User: The target is the CRISPR type III-B/RAMP module-associated protein Cmr5 from Aquimarina.

Target sequence: MSTTFSLMVKQIISEGGTDAIPNPARSGYLCKPRDFLSELIRLVSMMQVMKIGVGSEIADIKNKLEIANQSPVIKQSDDRLYNLMEAAIHRITNICLEEGERSQANNEKQLSETYAWAIAGCKLFLEYIASIE

Starting nanobody, numbered sequentially along the chain: EVQLVESGGGLVQAGGSLRLSCAASGRTSVINRMGWFRQAPGKERTFVARINRYDGTTYYADSVKGRFTISRDNAKNTVYLQMNSLKPEDTAIYYCAALYVGLTEDDVDYWGQGTQVTVSS

Modelled complex:
């Protein structure tokens, strides 16, 4: 049986698309694919300031996203940069899943919505990258 | 689309070991977690083990803790289930599962076809 948080994430995914991706830094807003990594870096930076997760892991994730964000185009065929970005996105997704379930269970609705939007955005962004040739 | 192909099932005596494999192909970038469920004859399908592909965190059903180990090879998009100290009650069809979000059977996005494990007493 899916949790309330998991259902919220799935609902956001079902309403989103690859042309207009849930903004990971601003729940309720969309962003364009080209802006997604910058917005995700904003979220990760806020998590770092708020001491969410393990500090060294968050710092490592942020650094890898910043490296990926310096490239104007990332393709699945560019294995090193793509793999670095993909791994960082999945690692932050796992942290957001844990924090989102915790926030939802604690009735911290604004925080849980932020994490749900971030997770949905991450999935749709990866689908966007997979869709381009 | 994602395809999951299990292998490694078979017949083994109680106390024995088996290693299951599940290879993922297709759009694997949308797979965040992989795992195993099992279904004994006449029973509901139940959770066995799950692994986060990118940080390696593992989760086990109480009935298999200490006996089963889930692991991954991300370069091959493959997960493994090492099953030791097998008991007759471990007899089931074992299904590979892939998912992005969530923790339960209802959250599974892709299922494999299943592989039979039979443990004789």
């Amino acid at each position: 049986m899916s949790t309330t948080f998991s259902l919220m994430v799935k609902q956001i995914i079902s309403e989103g698309g690859t042309d207009a991706i849930p903004n990971p830094a601003r729940s309720g807003y969309l962003c364009k694919p080209r802006d997604f990594l910058s917005e995700l870096i904003r979220l990760v930076s806020m998590m770092q300031v708020m001491k969410i997760g393990v500090g060294s892991e968050i710092a490592d994730i942020k650094n890898k996203l910043e490296i990926a964000n310096q490239s104007p185009v990332i393709k699945q065929s560019d294995d090193r940069l793509y793999n670095l970005m993909e791994a960082a996105i999945h690692r932050i997704t796992n942290i957001c899943l844990e924090e989102g379930e915790r926030s939802q269970a604690n009735n911290e609705k604004q925080l849980s919505e932020t994490y749900a939007w971030a997770i949905a955005g991450c999935k749709l962004f990866l689908e966007y990258i997979a869709s381009i040739e | 689309e994602v395809q999951l192909v299990e292998s490694g099932g078979g017949l083994v005596q109680a106390g024995g070991s088996l290693r299951l494999s599940c290879a993922a192909s297709g759009r694997t970038s949308v797979i965040n977690r992989m795992g195993w469920f099992r279904q004994a004859p006449g029973k509901e399908r139940t959770f066995v083990a799950r692994i986060n592909r990118y940080d390696g965190t593992t989760y086990y059903a109480d009935s298999v803790k200490g006996r089963f180990t889930i692991s991954r090879d991300n370069a091959k998009n493959t997960v493994y289930l090492q099953m030791n100290s097998l008991k007759p009650e471990d007899t089931a069809i074992y299904y590979c599962a892939a998912l992005y979000v969530g923790l339960t059977e209802d959250d599974v996005d892709y299922w494999g076809q299943g592989t039979q494990v039979t443990v004789s007493s």

Model: All structures and binding effects here are model predictions, so experiments might show something different.

User: In the binder, S29 in CDR1 hydrogen-bonds through its backbone to target H90, and V101 in CDR3 rests against target V9 and L97. True or false: S29→K with V101→D weakens predicted binding.

Model: True, predicted binding is far weaker, so the starting design remains the reference. No reliable pose emerges. Placing a charge against hydrophobic V9 and L97 is plausibly costly, but neither substitution is tested alone.

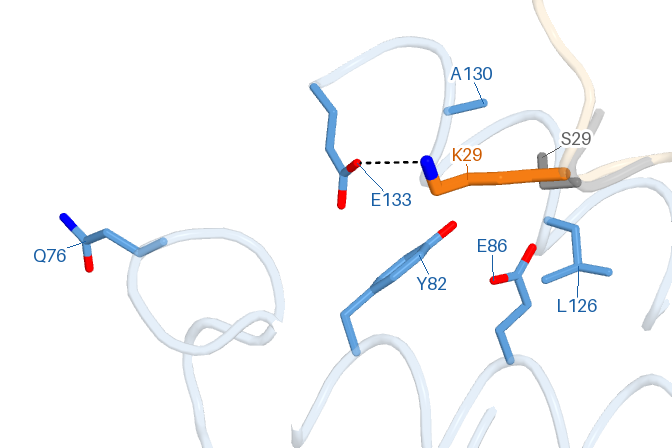
Binder S29→K, with the old side chain gray, the new one orange, and target residues including Y82, E86 and L126 blue. Only one of the repeated predictions is pictured each time, with dashes for its possible hydrogen bonds; the text goes by what most predictions agree on, which may be fewer bonds.

User: Binder M34 in CDR1 has no stable target contact. Y100 in CDR3 lies against target H90, T93, I119 and K123, hydrogen-bonding to T93 and the K123 backbone. Is it correct to say that M34→T with Y100→L outperforms the reference?

Model: Incorrect; it is predicted to underperform badly. The complex is too uncertain to read contacts from. Leucine may fill the ring's space poorly, and threonine could disturb the nanobody's core.

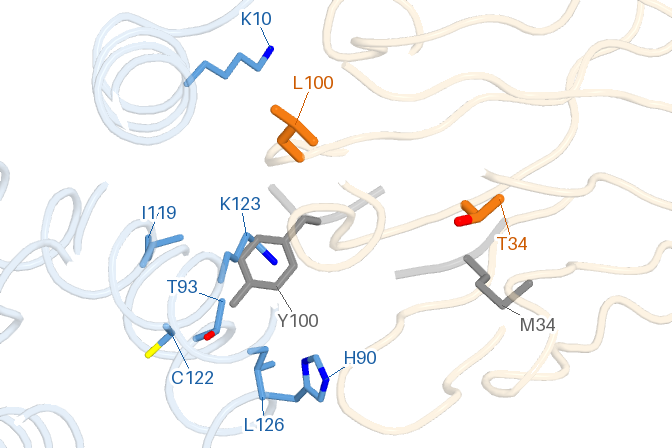
Binder Y100→L and M34→T, with target H90, T93, I119 and K123.

User: Binder Y54 in CDR2 sits against target E86, A87 and H90 and hydrogen-bonds to E86. Any predicted binding penalty from Y54→F?

Model: None; it's a predicted bonus, and this variant becomes the reference. F54 keeps the same neighbours without the hydrogen bond. The ring seems to be what matters, and the hydroxyl may not repay the cost of shedding water.

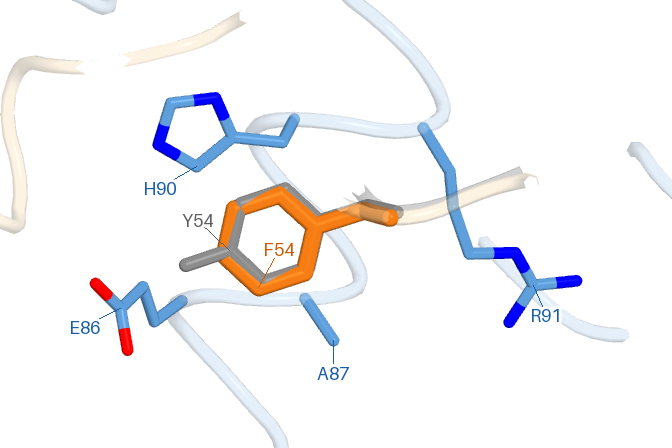
Binder Y54→F, with target E86, A87, H90 and R91.

User: Binder N32 in CDR1 hydrogen-bonds to target H90 and N94. True or false: N32→S makes a weaker binder in the model.

Model: True, modelled binding drops sharply. The variant finds no dependable placement. Serine is also polar, but is probably too short to bridge those residues as the amide does.

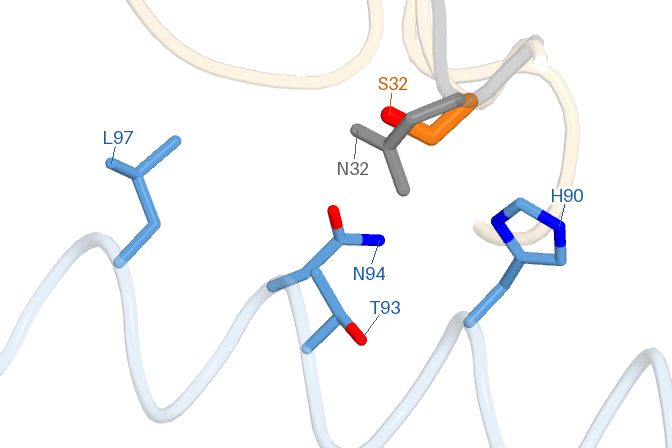
Binder N32→S, with target H90, T93, N94 and L97.

User: Binder R27 in CDR1 hydrogen-bonds to the backbone of target E127. Is it correct to say that the R27→L variant outperforms the reference?

Model: Incorrect; its predicted binding falls far short, with no clear docking arrangement. Leucine's side chain cannot donate a hydrogen bond, so the loop may lose an anchor.

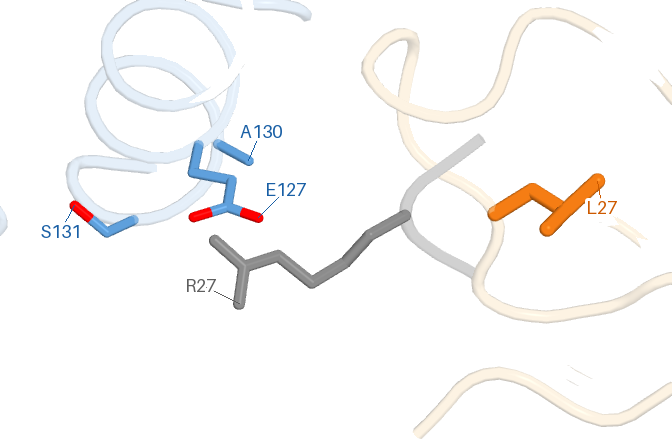
Binder R27→L, with target E127, A130 and S131.

User: Binder Y100 touches target H90, T93, I119 and K123, with hydrogen bonds to T93 and the K123 backbone. Any computed binding penalty from Y100→F?

Model: None; computed binding improves, and F100 joins F54 in the reference. The hydrogen bonds go, while the ring keeps its packing partners. This partly hydrophobic site probably suits a ring with no hydroxyl to bury.

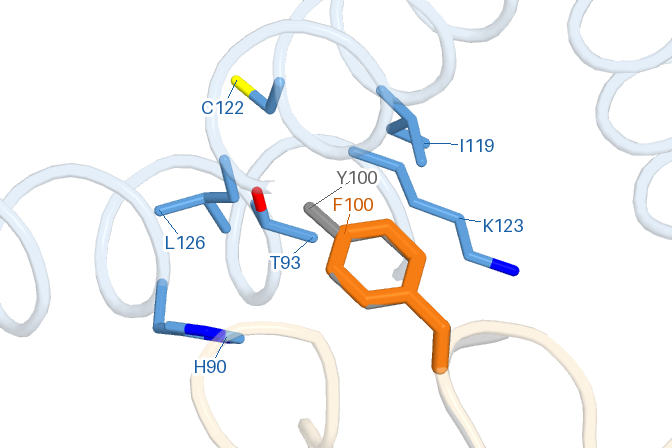
Binder Y100→F, with target H90, T93, I119 and K123.

User: Binder D107 in CDR3 hydrogen-bonds to target S2 and lies against target K10, forming a salt bridge. True or false: D107→S weakens predicted binding.

Model: True, it is predicted to be weaker. S107 only grazes K10, and binder V101 loses its contact with that lysine, although binder L103 now meets target M1. Losing the charge pair and hydrogen bond likely outweighs that gain.

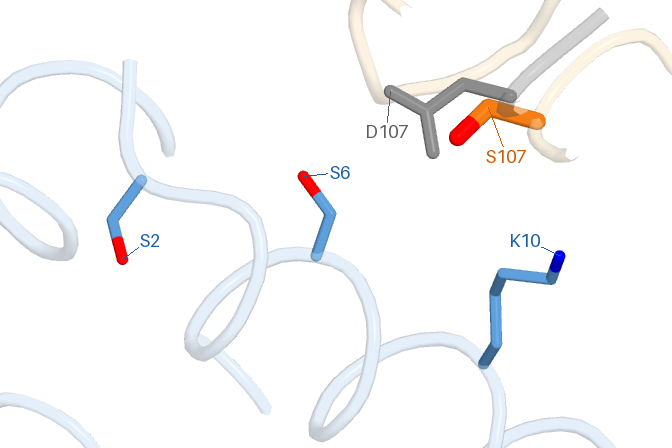
Binder D107→S, with target S2, S6 and K10.

User: In the binder's CDR3, L103 has no lasting target contact and T104 touches target M1. Is it correct to say that L103→I with T104→F outperforms the reference?

Model: Correct; it is predicted to bind better, and both substitutions carry forward. I103 still has no regular partner, while F104 covers target M1 and S2. Binder V101 gains contact with target S6, and binder D106 now touches M1 and hydrogen-bonds to the S2 backbone. The ring may settle the target's N-terminus against the loop, though this variant alone cannot separate the substitutions.

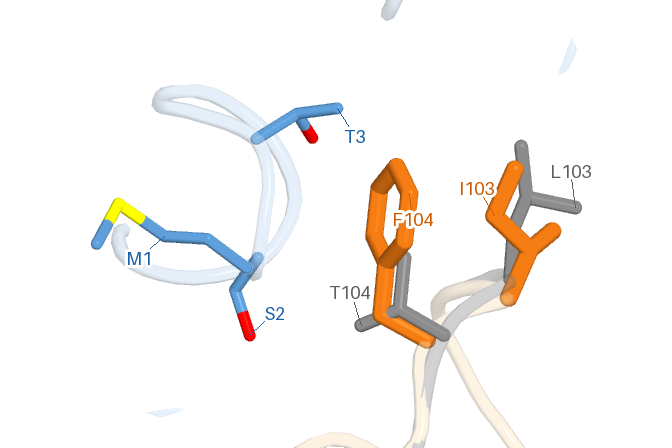
Binder T104→F and L103→I, with target M1, S2 and T3.

User: Binder F100 nestles among target H90, T93, I119 and K123. Any expected binding penalty from F100→L?

Model: Yes, a large predicted penalty, and no trustworthy pose. Leucine is the only change this time, suggesting that hydrophobicity is not enough and the site needs a broad, flat ring.

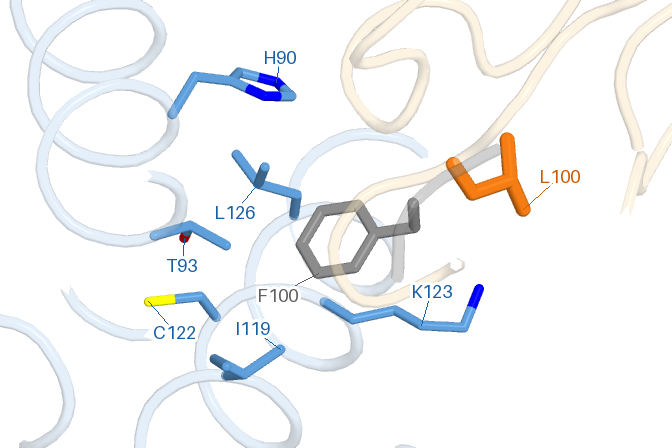
Binder F100→L, with target H90, T93, I119 and K123.

User: Binder F54 contacts target E86, A87 and H90, while G102 in CDR3 just brushes target S6. True or false: F54→M with G102→R weakens modelled binding.

Model: True, modelled binding is much weaker, and the binder's placement is uncertain. Flexible methionine may replace the ring poorly, or arginine may crowd the loop; their effects cannot be separated here.

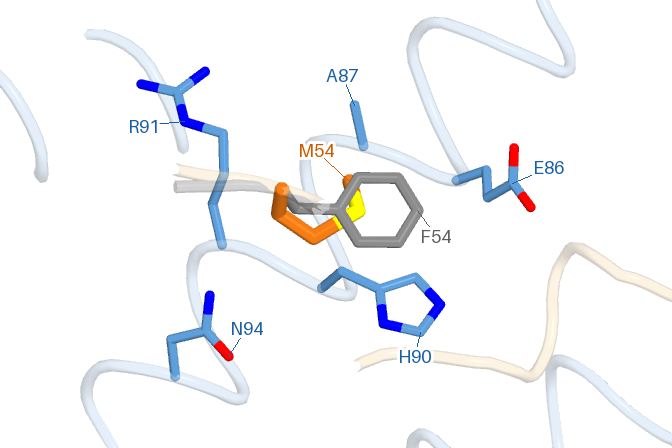
Binder F54→M, overlaid on the reference pose, with target E86, A87 and H90.

User: Binder F104 lies over target M1 and S2. Is it correct to say that the F104→T variant outperforms the reference?

Model: Incorrect; it underperforms by a wide margin in the predictions. T104 keeps only M1, and binder D106 loses its M1 contact and its bond to the S2 backbone. Since binder I103 is still present, this points to F104 as the source of the earlier gain.

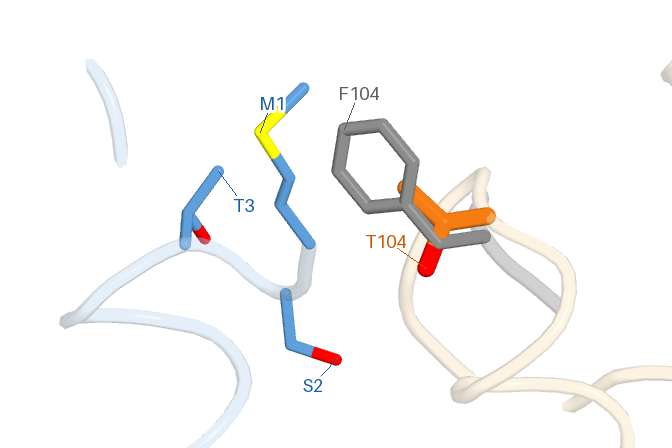
Binder F104→T, with target M1, S2 and T3.

User: Binder R33 in CDR1 makes only glancing contact with target N94 and L97. Any predicted binding penalty from R33→I?

Model: Yes, a heavy one is predicted. I33 has no persistent target contact, binder N32 gains packing against target H90, and binder V101 loses target S6. These small shifts do not explain so large a drop.

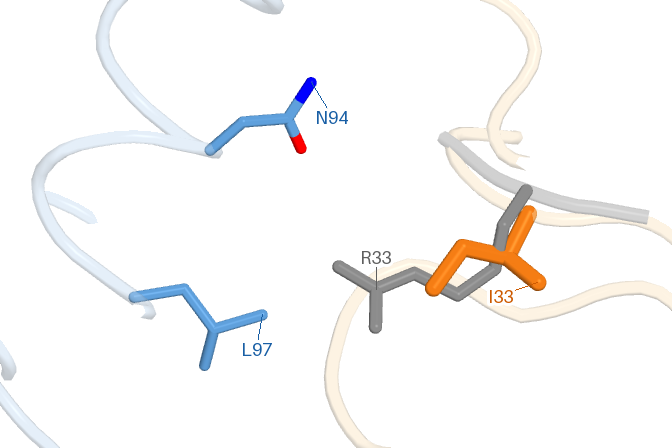
Binder R33→I, with target N94 and L97.

User: Binder S29 hydrogen-bonds to target Y82 and, through its backbone, H90. Binder F100 touches target H90, T93, I119 and K123. True or false: S29→G with F100→V weakens computed binding.

Model: True, computed binding is far weaker, with no convincing complex. Valine removes the ring, as leucine did, while glycine removes a hydroxyl and may loosen CDR1. Either or both could be responsible.

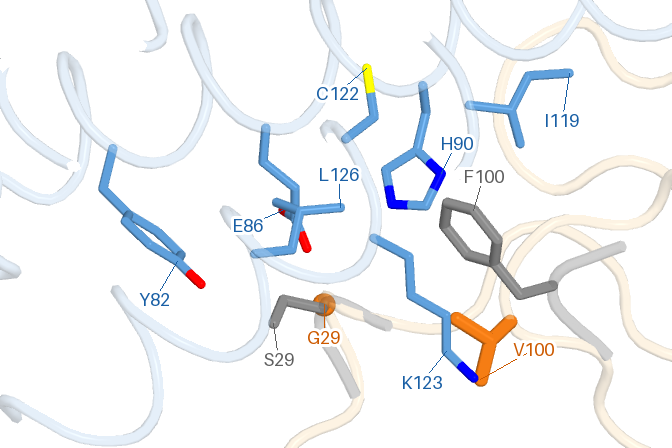
Binder F100→V and S29→G, overlaid on the reference pose, with target Y82, H90, I119 and K123.

User: Binder F104 contacts target M1 and S2. Is it correct to say that the F104→I variant outperforms the reference?

Model: Incorrect; it is expected to bind far less well. I104 reaches only M1. Binder D106 loses its M1 contact and S2 backbone bond, and binder D107 no longer rests against S2. Like threonine, isoleucine is β-branched and seems to lack the ring's reach.

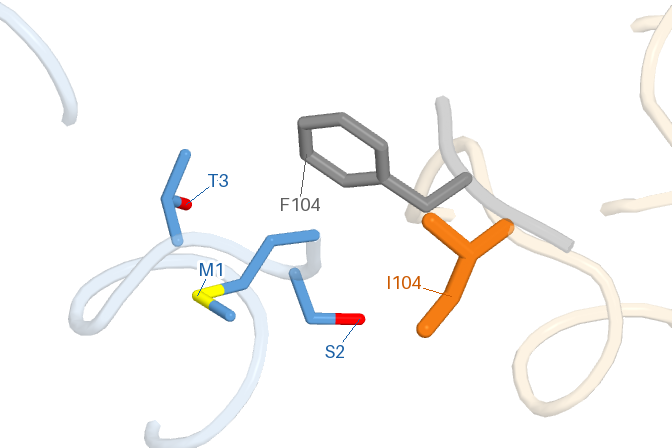
Binder F104→I, with target M1, S2 and T3.

User: Binder D109 in CDR3 forms a salt bridge with target K123. Any modelled binding penalty from D109→R?

Model: Yes, a severe modelled penalty, and no well-defined pose. Reversing the charge probably turns attraction to that lysine into repulsion.

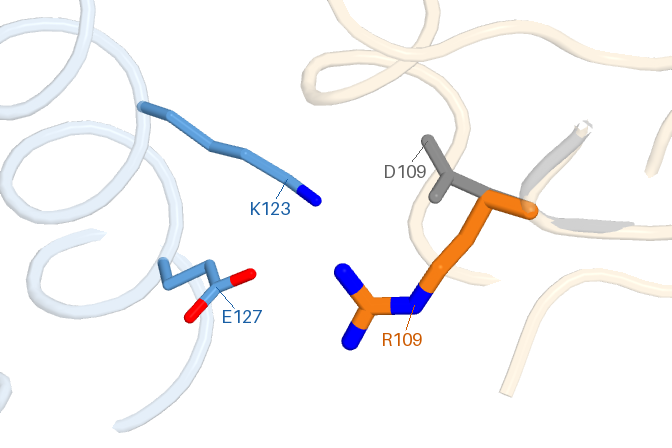
Binder D109→R, overlaid on the reference pose, with target K123 and E127.

User: Which design comes out best overall?

Model: The one carrying Y54→F, Y100→F, L103→I and T104→F. It is predicted to bind far better than the start, with a confidently modelled interface.

Its sequence: EVQLVESGGGLVQAGGSLRLSCAASGRTSVINRMGWFRQAPGKERTFVARINRFDGTTYYADSVKGRFTISRDNAKNTVYLQMNSLKPEDTAIYYCAALFVGIFEDDVDYWGQGTQVTVSS

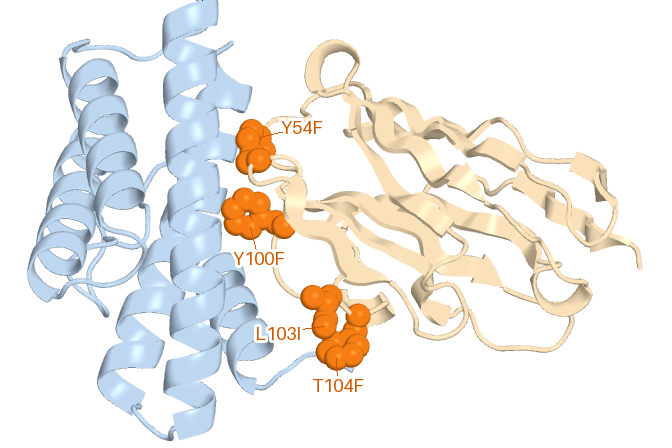
The whole final complex, with the target pale blue, the binder pale orange, and side chains that differ from the start as orange spheres.

User: What does this target want from a binder?

Model: The predictions favor phenylalanine at binder positions 54, 100 and 104. F54 lies on the target helix bearing E86, A87 and H90; F100 sits among target H90, T93, I119 and K123; and F104 covers target M1 and S2. At 54 and 100, phenylalanine beats tyrosine despite giving up hydrogen bonds.

They also favor keeping the binder's polar anchors: acidic D107 and D109 opposite target K10 and K123, the N32 amide at target H90 and N94, and R27 near target E127, A130 and S131. Binder R33 appears important too, for unclear reasons. The best design retains S29 and hydrophobic V101, although neither is varied alone.

The predictions argue against leucine at 100, threonine or isoleucine at 104, shortening N32, making R27 or R33 aliphatic, and removing or reversing the negative charges that face the target's lysines.